Engineer: The target is a hemerythrin-like domain-containing protein from a Gammaproteobacteria bacterium.

Target sequence: MKRSPELIPLSKEHHESLVLAKKCQRIAAAGKHGDIELLCQQIVRTFSGKWEQHFRSEETGIFLLAEAHGGEMAILCGQLREEHDRLREIHRAMKGGDCSGLNAFGELLQTHTRKEERELFPLLEASFSDEQLLLATAKHKKQKGDATNVIKLSLTSCLL

Starting minibinder: NNMSDDEILDELINILAQIMIAKRMAKRYGISIRDFKREMKKKLKSLARKTNDPEIKELIREAIEKVDRMQ

In silico complex, binder last:
């Protein structure tokens, strides 16, 4: 099944999440303390600019749609929000110098990402129009011009 | 008013997304569609006062008109 165009930017970042998750698990399993420390430092350097931004864009966009829809989708969204908080907790420990959670970070990131791609996104695609998904993902683009264009499109739509 | 224009546009997007699913949002809050529309218009009017950008003010005014026509 082809991914809705509005979700593709998030799915591209989810591919990067899966690559990182696999690396975390592989490096942790190998057990070399130097390699673990280096990957931990990489995660600390990039978390605020990449993964935290990714999480917040979902929490203020597609997760709001999912919660408003209710039912199965709202329950799933609650699990996904908890997983974001658990990943934030592991990151905070890493930032404080505790890299013992590298494997847990990788495992959680992998299952979390798969849950979004395999469970949440198909439900969103089945339940919402392309315009609703466009509005829910517009913050991900970060540019004022893009936000204005999305708003203008929504205002001319007959779906409201 | 301490919101940047980017933050104002982000909030406008959130309001429009809620308006597109108004029946479910009204049920979630335990209020009628009419009351939900009134609350959305209050938020939009408040948002319009937070910007001096005439293009953003016009987008918000158009959003208010769309809410008025919504069934």
């Amino acid at each position: 099944m082809k991914r809705s165009p509005e979700l593709i930017p998030l799915s591209k970042e989810h591919h990067e999440s899966l690559v990182l998750a696999k690396k975390c698990q592989r490096i942790a399993a190998a057990g070399k303390h130097g390699d673990i420390e280096l990957l931990c430092q990489q995660i600390v350097r990039t978390f605020s600019g990449k993964w935290e931004q990714h999480f917040r864009s979902e929490e203020t966009g597609i997760f709001l749609l999912a919660e408003a829809h209710g039912g199965e989708m709202a329950i799933l969204c609650g699990q996904l929000r908890e997983e974001h908080d658990r990943l934030r907790e592991i990151h905070r420990a890493m930032k404080g110098g505790d890299c013992s959670g590298l494997n847990a970070f990788g495992e959680l990131l992998q299952t979390h990402t798969r849950k979004e791609e395999r469970e949440l996104f198909p439900l969103l695609e089945a339940s919402f129009s392309d315009e609703q998904l466009l509005l829910a993902t517009a913050k991900h683009k970060k540019q004022k011009g893009d936000a204005t264009n999305v708003i203008k499109l929504s205002l001319t739509s007959c779906l409201l | 008013n301490n919101m940047s224009d980017d933050e104002i546009l982000d909030e406008l997007i959130n309001i429009l997304a809620q308006i597109m699913i108004a029946k479910r949002m009204a049920k979630r809050y335990g209020i009628s569609i009419r009351d939900f529309k009134r609350e959305m218009k209050k938020k939009l009017k408040s948002l319009a006062r937070k910007t001096n950008d005439p293009e953003i003010k016009e987008l918000i005014r158009e959003a208010i008109e769309k809410v008025d026509r919504m069934q």

All structures and binding effects here are computed predictions, not measurements.

With serine in place of the binder's Asp5, lysine in place of Leu16 and aspartate in place of Met70, does it hold on any differently?

Analyst: Yes, its predicted hold weakens, so the start remains the baseline. Neither design has a reliable placement on the target, so contacts cannot explain why.

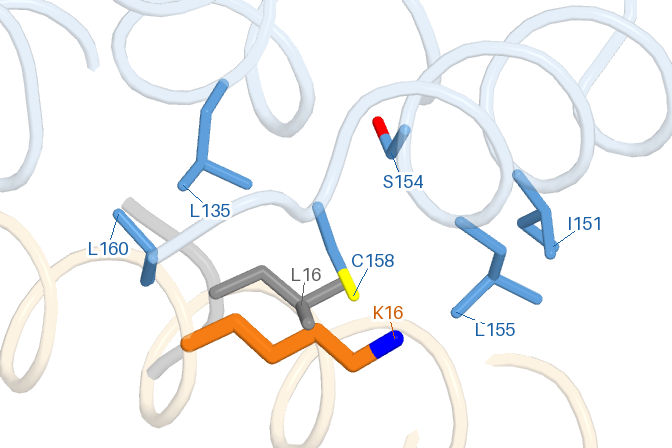
Lysine (orange) in place of Leu16 (gray), with target residues including Leu135 and Ile151 in blue. In every panel, a dashed line is a polar contact in that particular model; only those that persist from model to model count as bonds in the text.

Engineer: True or false: a mutant with valine in place of Leu12, isoleucine in place of Met20 and glycine in place of Lys66 matches the baseline.

Analyst: False; predicted binding is worse. There is still no dependable interface to interpret, and the baseline stays.

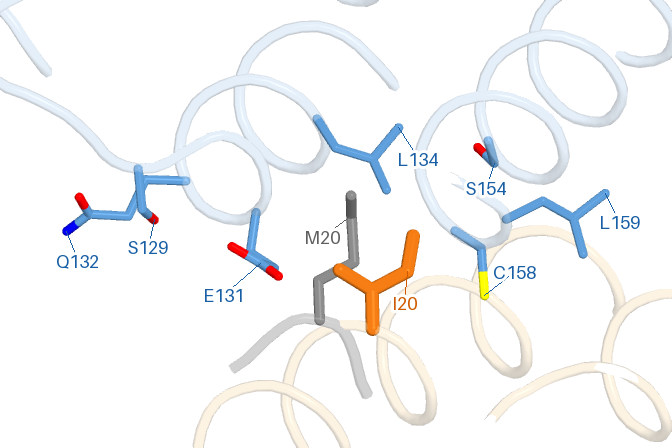
Isoleucine in place of Met20, with target Gln132 and Leu159.

Engineer: How's binding affected by isoleucine in place of Ala17?

Analyst: Very positively, by prediction. The binder now settles into a definite position, with Ile17, on its first helix, against the target's Leu64, Leu135 and Ala136. The larger side chain probably fills hydrophobic space that alanine cannot. This becomes the baseline.

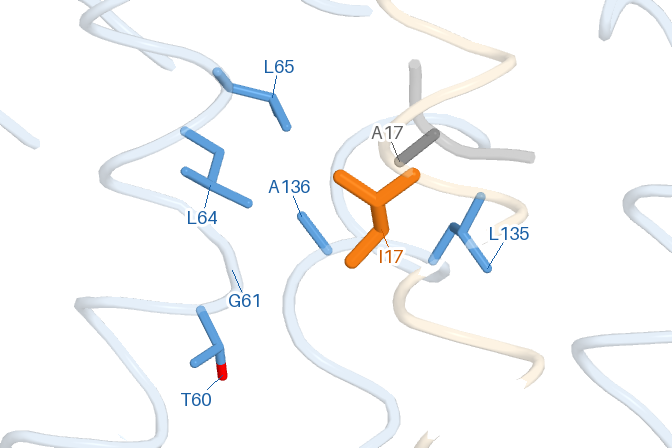
Isoleucine in place of Ala17, with target Leu64, Leu135 and Ala136.

Engineer: Does tyrosine in place of Asn2 change the hold?

Analyst: Not really, as modelled. Neither residue at this loop position engages the target consistently. The binder's Leu9 and Asp53 lose contact with the target's Lys144, at no evident cost. Asn2 stays.

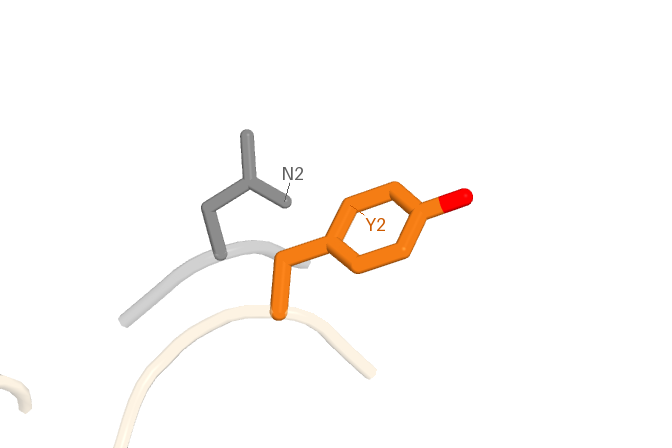
Tyrosine in place of Asn2, with no target residue close enough to show.

Engineer: Claim: glutamine in place of Met20, valine in place of Ile21 and threonine in place of Asp53 leave binding about equal.

Analyst: False; computed binding is worse, so none is kept. Met20 nestles against the target's Leu65, Gln132, Leu135 and Leu159, whereas polar glutamine only grazes that area. Val21 still meets the target's Leu64 and Ala68, but salt bridges from binder positions 5 and 53 to its Lys144 disappear. Lost packing or lost charge pairing could be responsible.

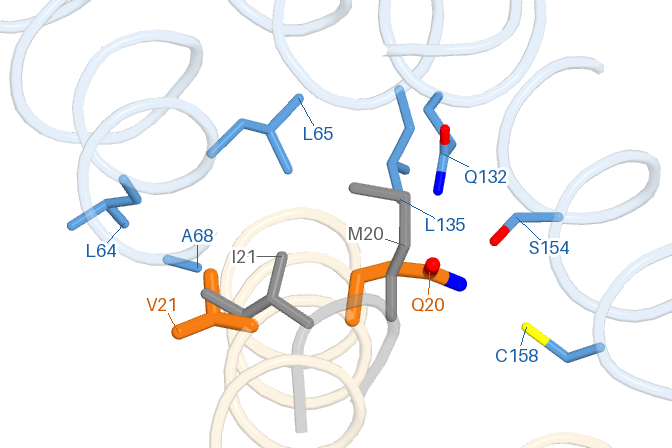
Glutamine in place of Met20 and valine in place of Ile21, with target Leu64, Gln132 and Leu135.

Engineer: How's binding affected by glutamate in place of Asp10, methionine in place of Ile19 and isoleucine in place of Arg24?

Analyst: Positively, in the prediction, and all three enter the baseline. Met19 reaches the target's Leu160, where Ile19 has no lasting partner, and the binder's Leu16 joins it. Glu10 and Ile24 keep their predecessors' contacts with the target's Lys139 and Ala68, respectively. Added hydrophobic packing may help, though no single mutation can take credit.

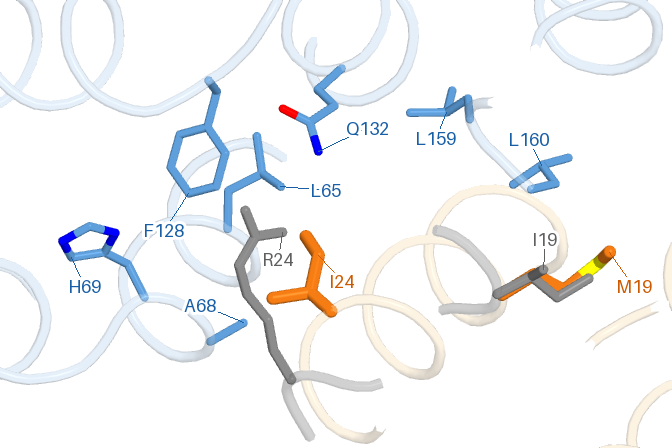
Isoleucine in place of Arg24 and methionine in place of Ile19, with target Ala68 and Leu160.

Engineer: With arginine in place of Lys23, does the binder hold on differently?

Analyst: No, the predicted hold is much the same. Both long, positive side chains hydrogen-bond to the backbone of the target's Cys158 and lie against its Leu160. Lys23 stays.

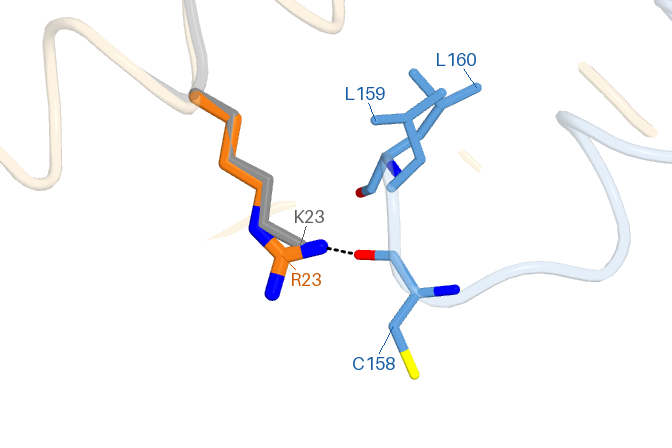
Arginine in place of Lys23, with target Cys158 and Leu160.

Engineer: True or false: lysine in place of Glu10 leaves binding about equal.

Analyst: True, as computed. Either residue rests against the target's Lys139, so charge seems to matter little here. Glu10 stays.

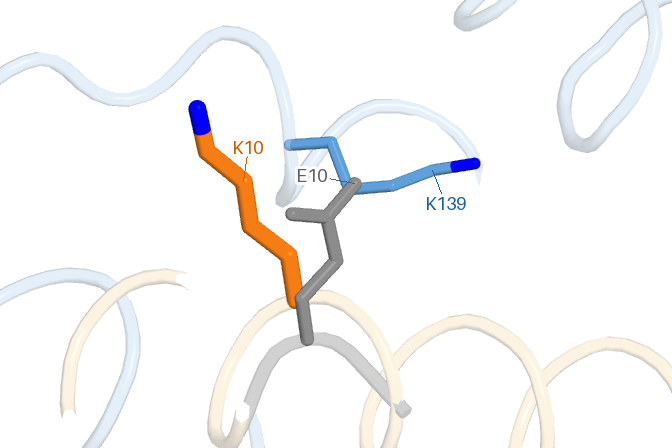
Lysine in place of Glu10, with target Lys139.

Engineer: How does threonine in place of Leu16 affect binding?

Analyst: Negatively, by prediction. From the middle of the first helix, leucine touches the target's Leu135, Ile151 and Leu160. Threonine loses Ile151, as does the binder's Leu9. Despite new contacts elsewhere, it is probably too short and polar for this patch. Leu16 stays.

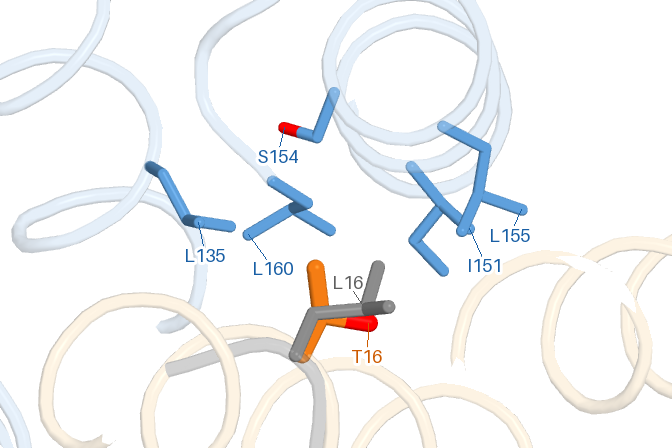
Threonine in place of Leu16, with target Leu135, Ile151 and Leu160.

Engineer: Does serine in place of Asn14 alter the hold?

Analyst: Not appreciably, as modelled. Serine gives up packing against the target's Lys139 but preserves the hydrogen bond to it, which may suffice. Asn14 stays.

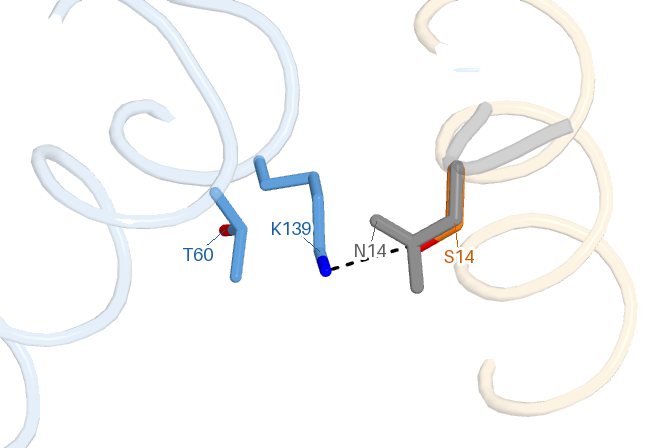
Serine in place of Asn14, with target Thr60 and Lys139.

Engineer: Claim: the mutant with aspartate in place of Glu62 binds like the baseline.

Analyst: True, by prediction. On the third helix, either acidic residue merely brushes the target's Leu155, so shortening it has little to disturb. Glu62 stays.

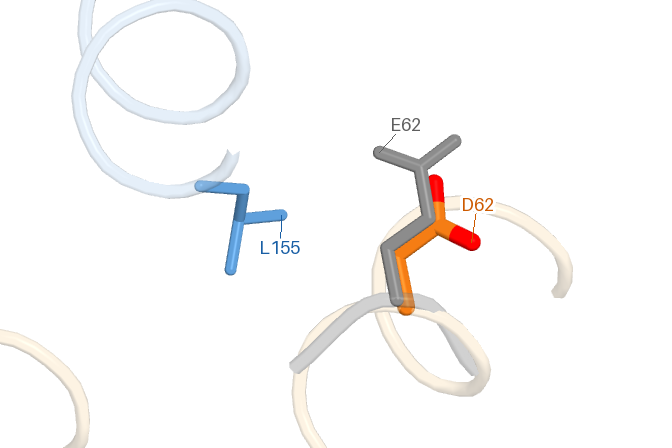
Aspartate in place of Glu62, with target Leu155.

Engineer: How's binding affected by proline in place of Leu16 and tyrosine in place of both Ile17 and Met20?

Analyst: Predicted binding falls sharply, and the baseline stands. The old residues cluster around the target's Leu135, while the mutant has no reliable placement. Proline may disrupt the helix and the tyrosines may crowd the patch, but their effects cannot be separated.

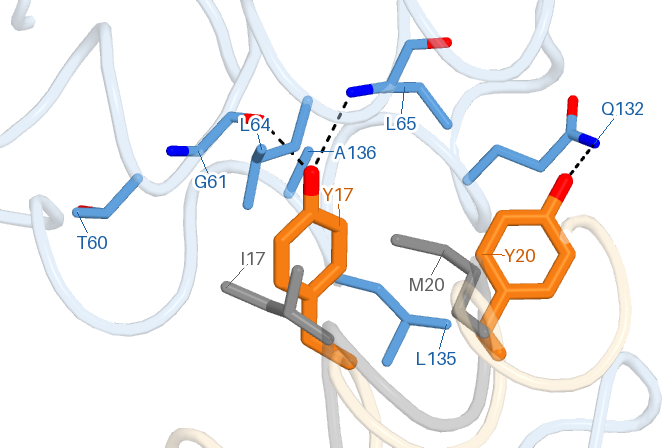
Tyrosine in place of both Ile17 and Met20, with target Leu64, Leu65 and Leu135.

Engineer: With arginine in place of Met20, lysine in place of Arg28 and aspartate in place of Glu62, is the hold different?

Analyst: Yes, the modelled hold is far weaker, so none is kept. Arg20 forms a salt bridge with the target's Glu131 and retains its Leu159, but abandons Leu65, Gln132 and Leu135. Lys28 keeps the hydrogen bond to the target's His69 backbone but loses packing there. Asp62 is neutral alone, so suspicion falls on the other two, especially a charge amid leucines.

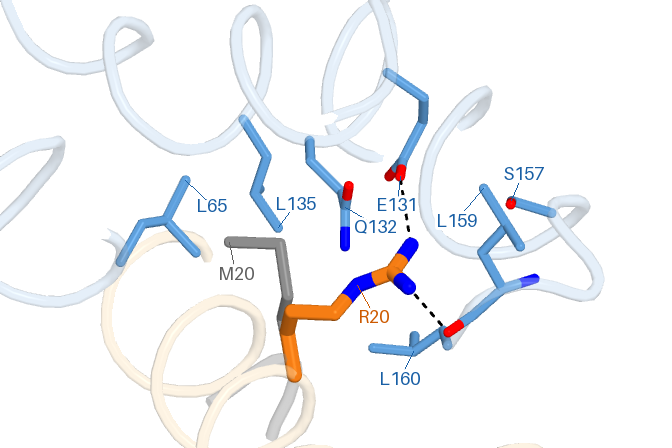
Arginine in place of Met20, with target Leu65, Glu131 and Leu159.

Engineer: True or false: alanine in place of Leu9, valine in place of Leu16 and serine in place of Met25 leave binding about equal.

Analyst: False; expected binding is worse, and the baseline stays. Leu9 sits against the target's Thr148 and Ile151, while alanine only skims the surface. Val16, like threonine earlier, misses Ile151. Ser25 still meets the target's Ala68. Poorer coverage of Ile151 is a plausible cause.

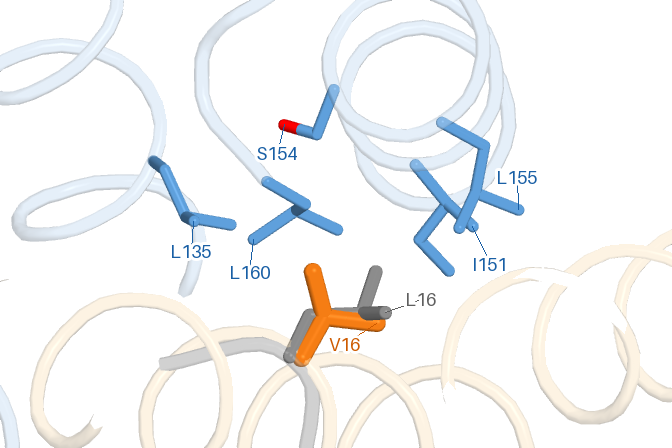
Valine in place of Leu16, with target Leu135 and Ile151.

Engineer: How's binding affected by leucine in place of Met25?

Analyst: It isn't, really, in the prediction. Both hydrophobic side chains cover the target's Ala68, apparently equally well. Met25 stays.

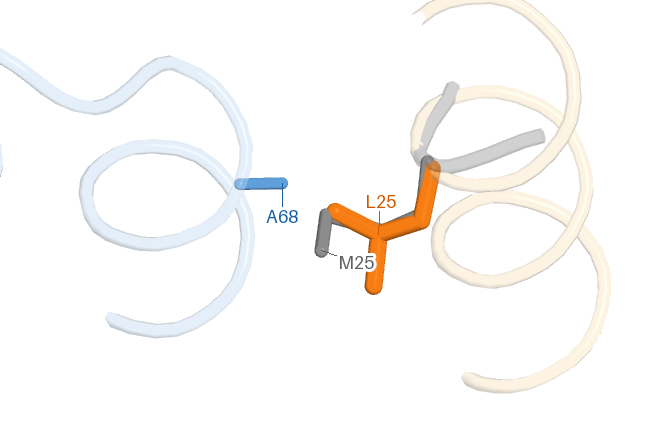
Leucine in place of Met25, with target Ala68.

Engineer: Do methionine in place of Asp6 and valine in place of both Ile8 and Ile21 change the hold?

Analyst: Yes, the predicted hold improves, and all three are kept. Asp6 scarcely reaches the target's Lys144, whereas Met6 lies along its Lys142 and Lys144, perhaps against their hydrocarbon stems. The binder's Asp5 regains its salt bridge to Lys144, and Leu9 its packing there, though some contacts elsewhere lapse. Position 8 still has no regular partner, and Val21 keeps the target's Leu64 while losing Leu65 and Ala68. The gain may arise around Lys144, but no mutant isolates it.

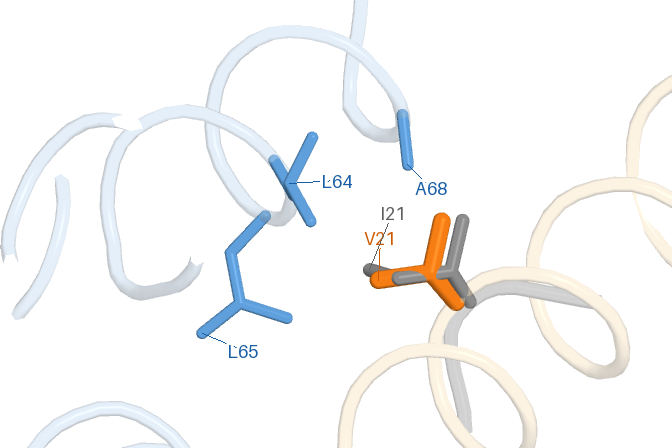
Valine in place of Ile21, with target Leu64, Leu65 and Ala68.

Engineer: Which design is best overall?

Analyst: That one, predicted to bind far better than the start. It carries forward Met6, Val8, Glu10, Ile17, Met19, Val21 and Ile24.

Final sequence: NNMSDMEVLEELINILIQMMVAKIMAKRYGISIRDFKREMKKKLKSLARKTNDPEIKELIREAIEKVDRMQ

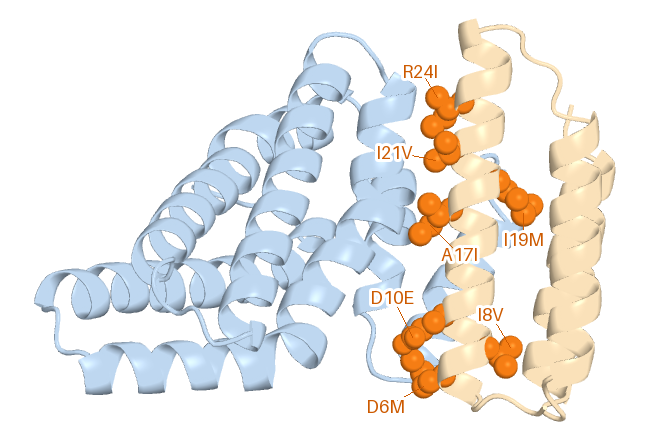
The final complex, with the target pale blue, the binder pale orange and side chains that differ from the start as orange spheres.

Engineer: What does this target want from a binder?

Analyst: The predictions favor a hydrophobic face on the first helix. Ile17, the clearest single gain, works with Leu16 and Met20 around the target's Leu135, while Leu9, Leu12, Ile13 and Leu16 cover its Ile151. Methionines at binder positions 6 and 19 extend the packing, though each arrives with other mutations.

Polar contacts frame that face. The binder's Asp5 and Asp53 pair with the target's Lys144, and Glu55 with its Lys152, while the binder's Lys23, Arg28 and Lys66 hydrogen-bond to target backbone. Binder positions 2, 10, 14, 23, 25 and 62 tolerate the replacements tried.

The predictions disfavor shortening Leu16. With less certainty, since these mutations come in groups, they also argue against shrinking Leu9, putting polar or charged residues at 16 or 20, and introducing proline or bulky aromatics into the central hydrophobic face.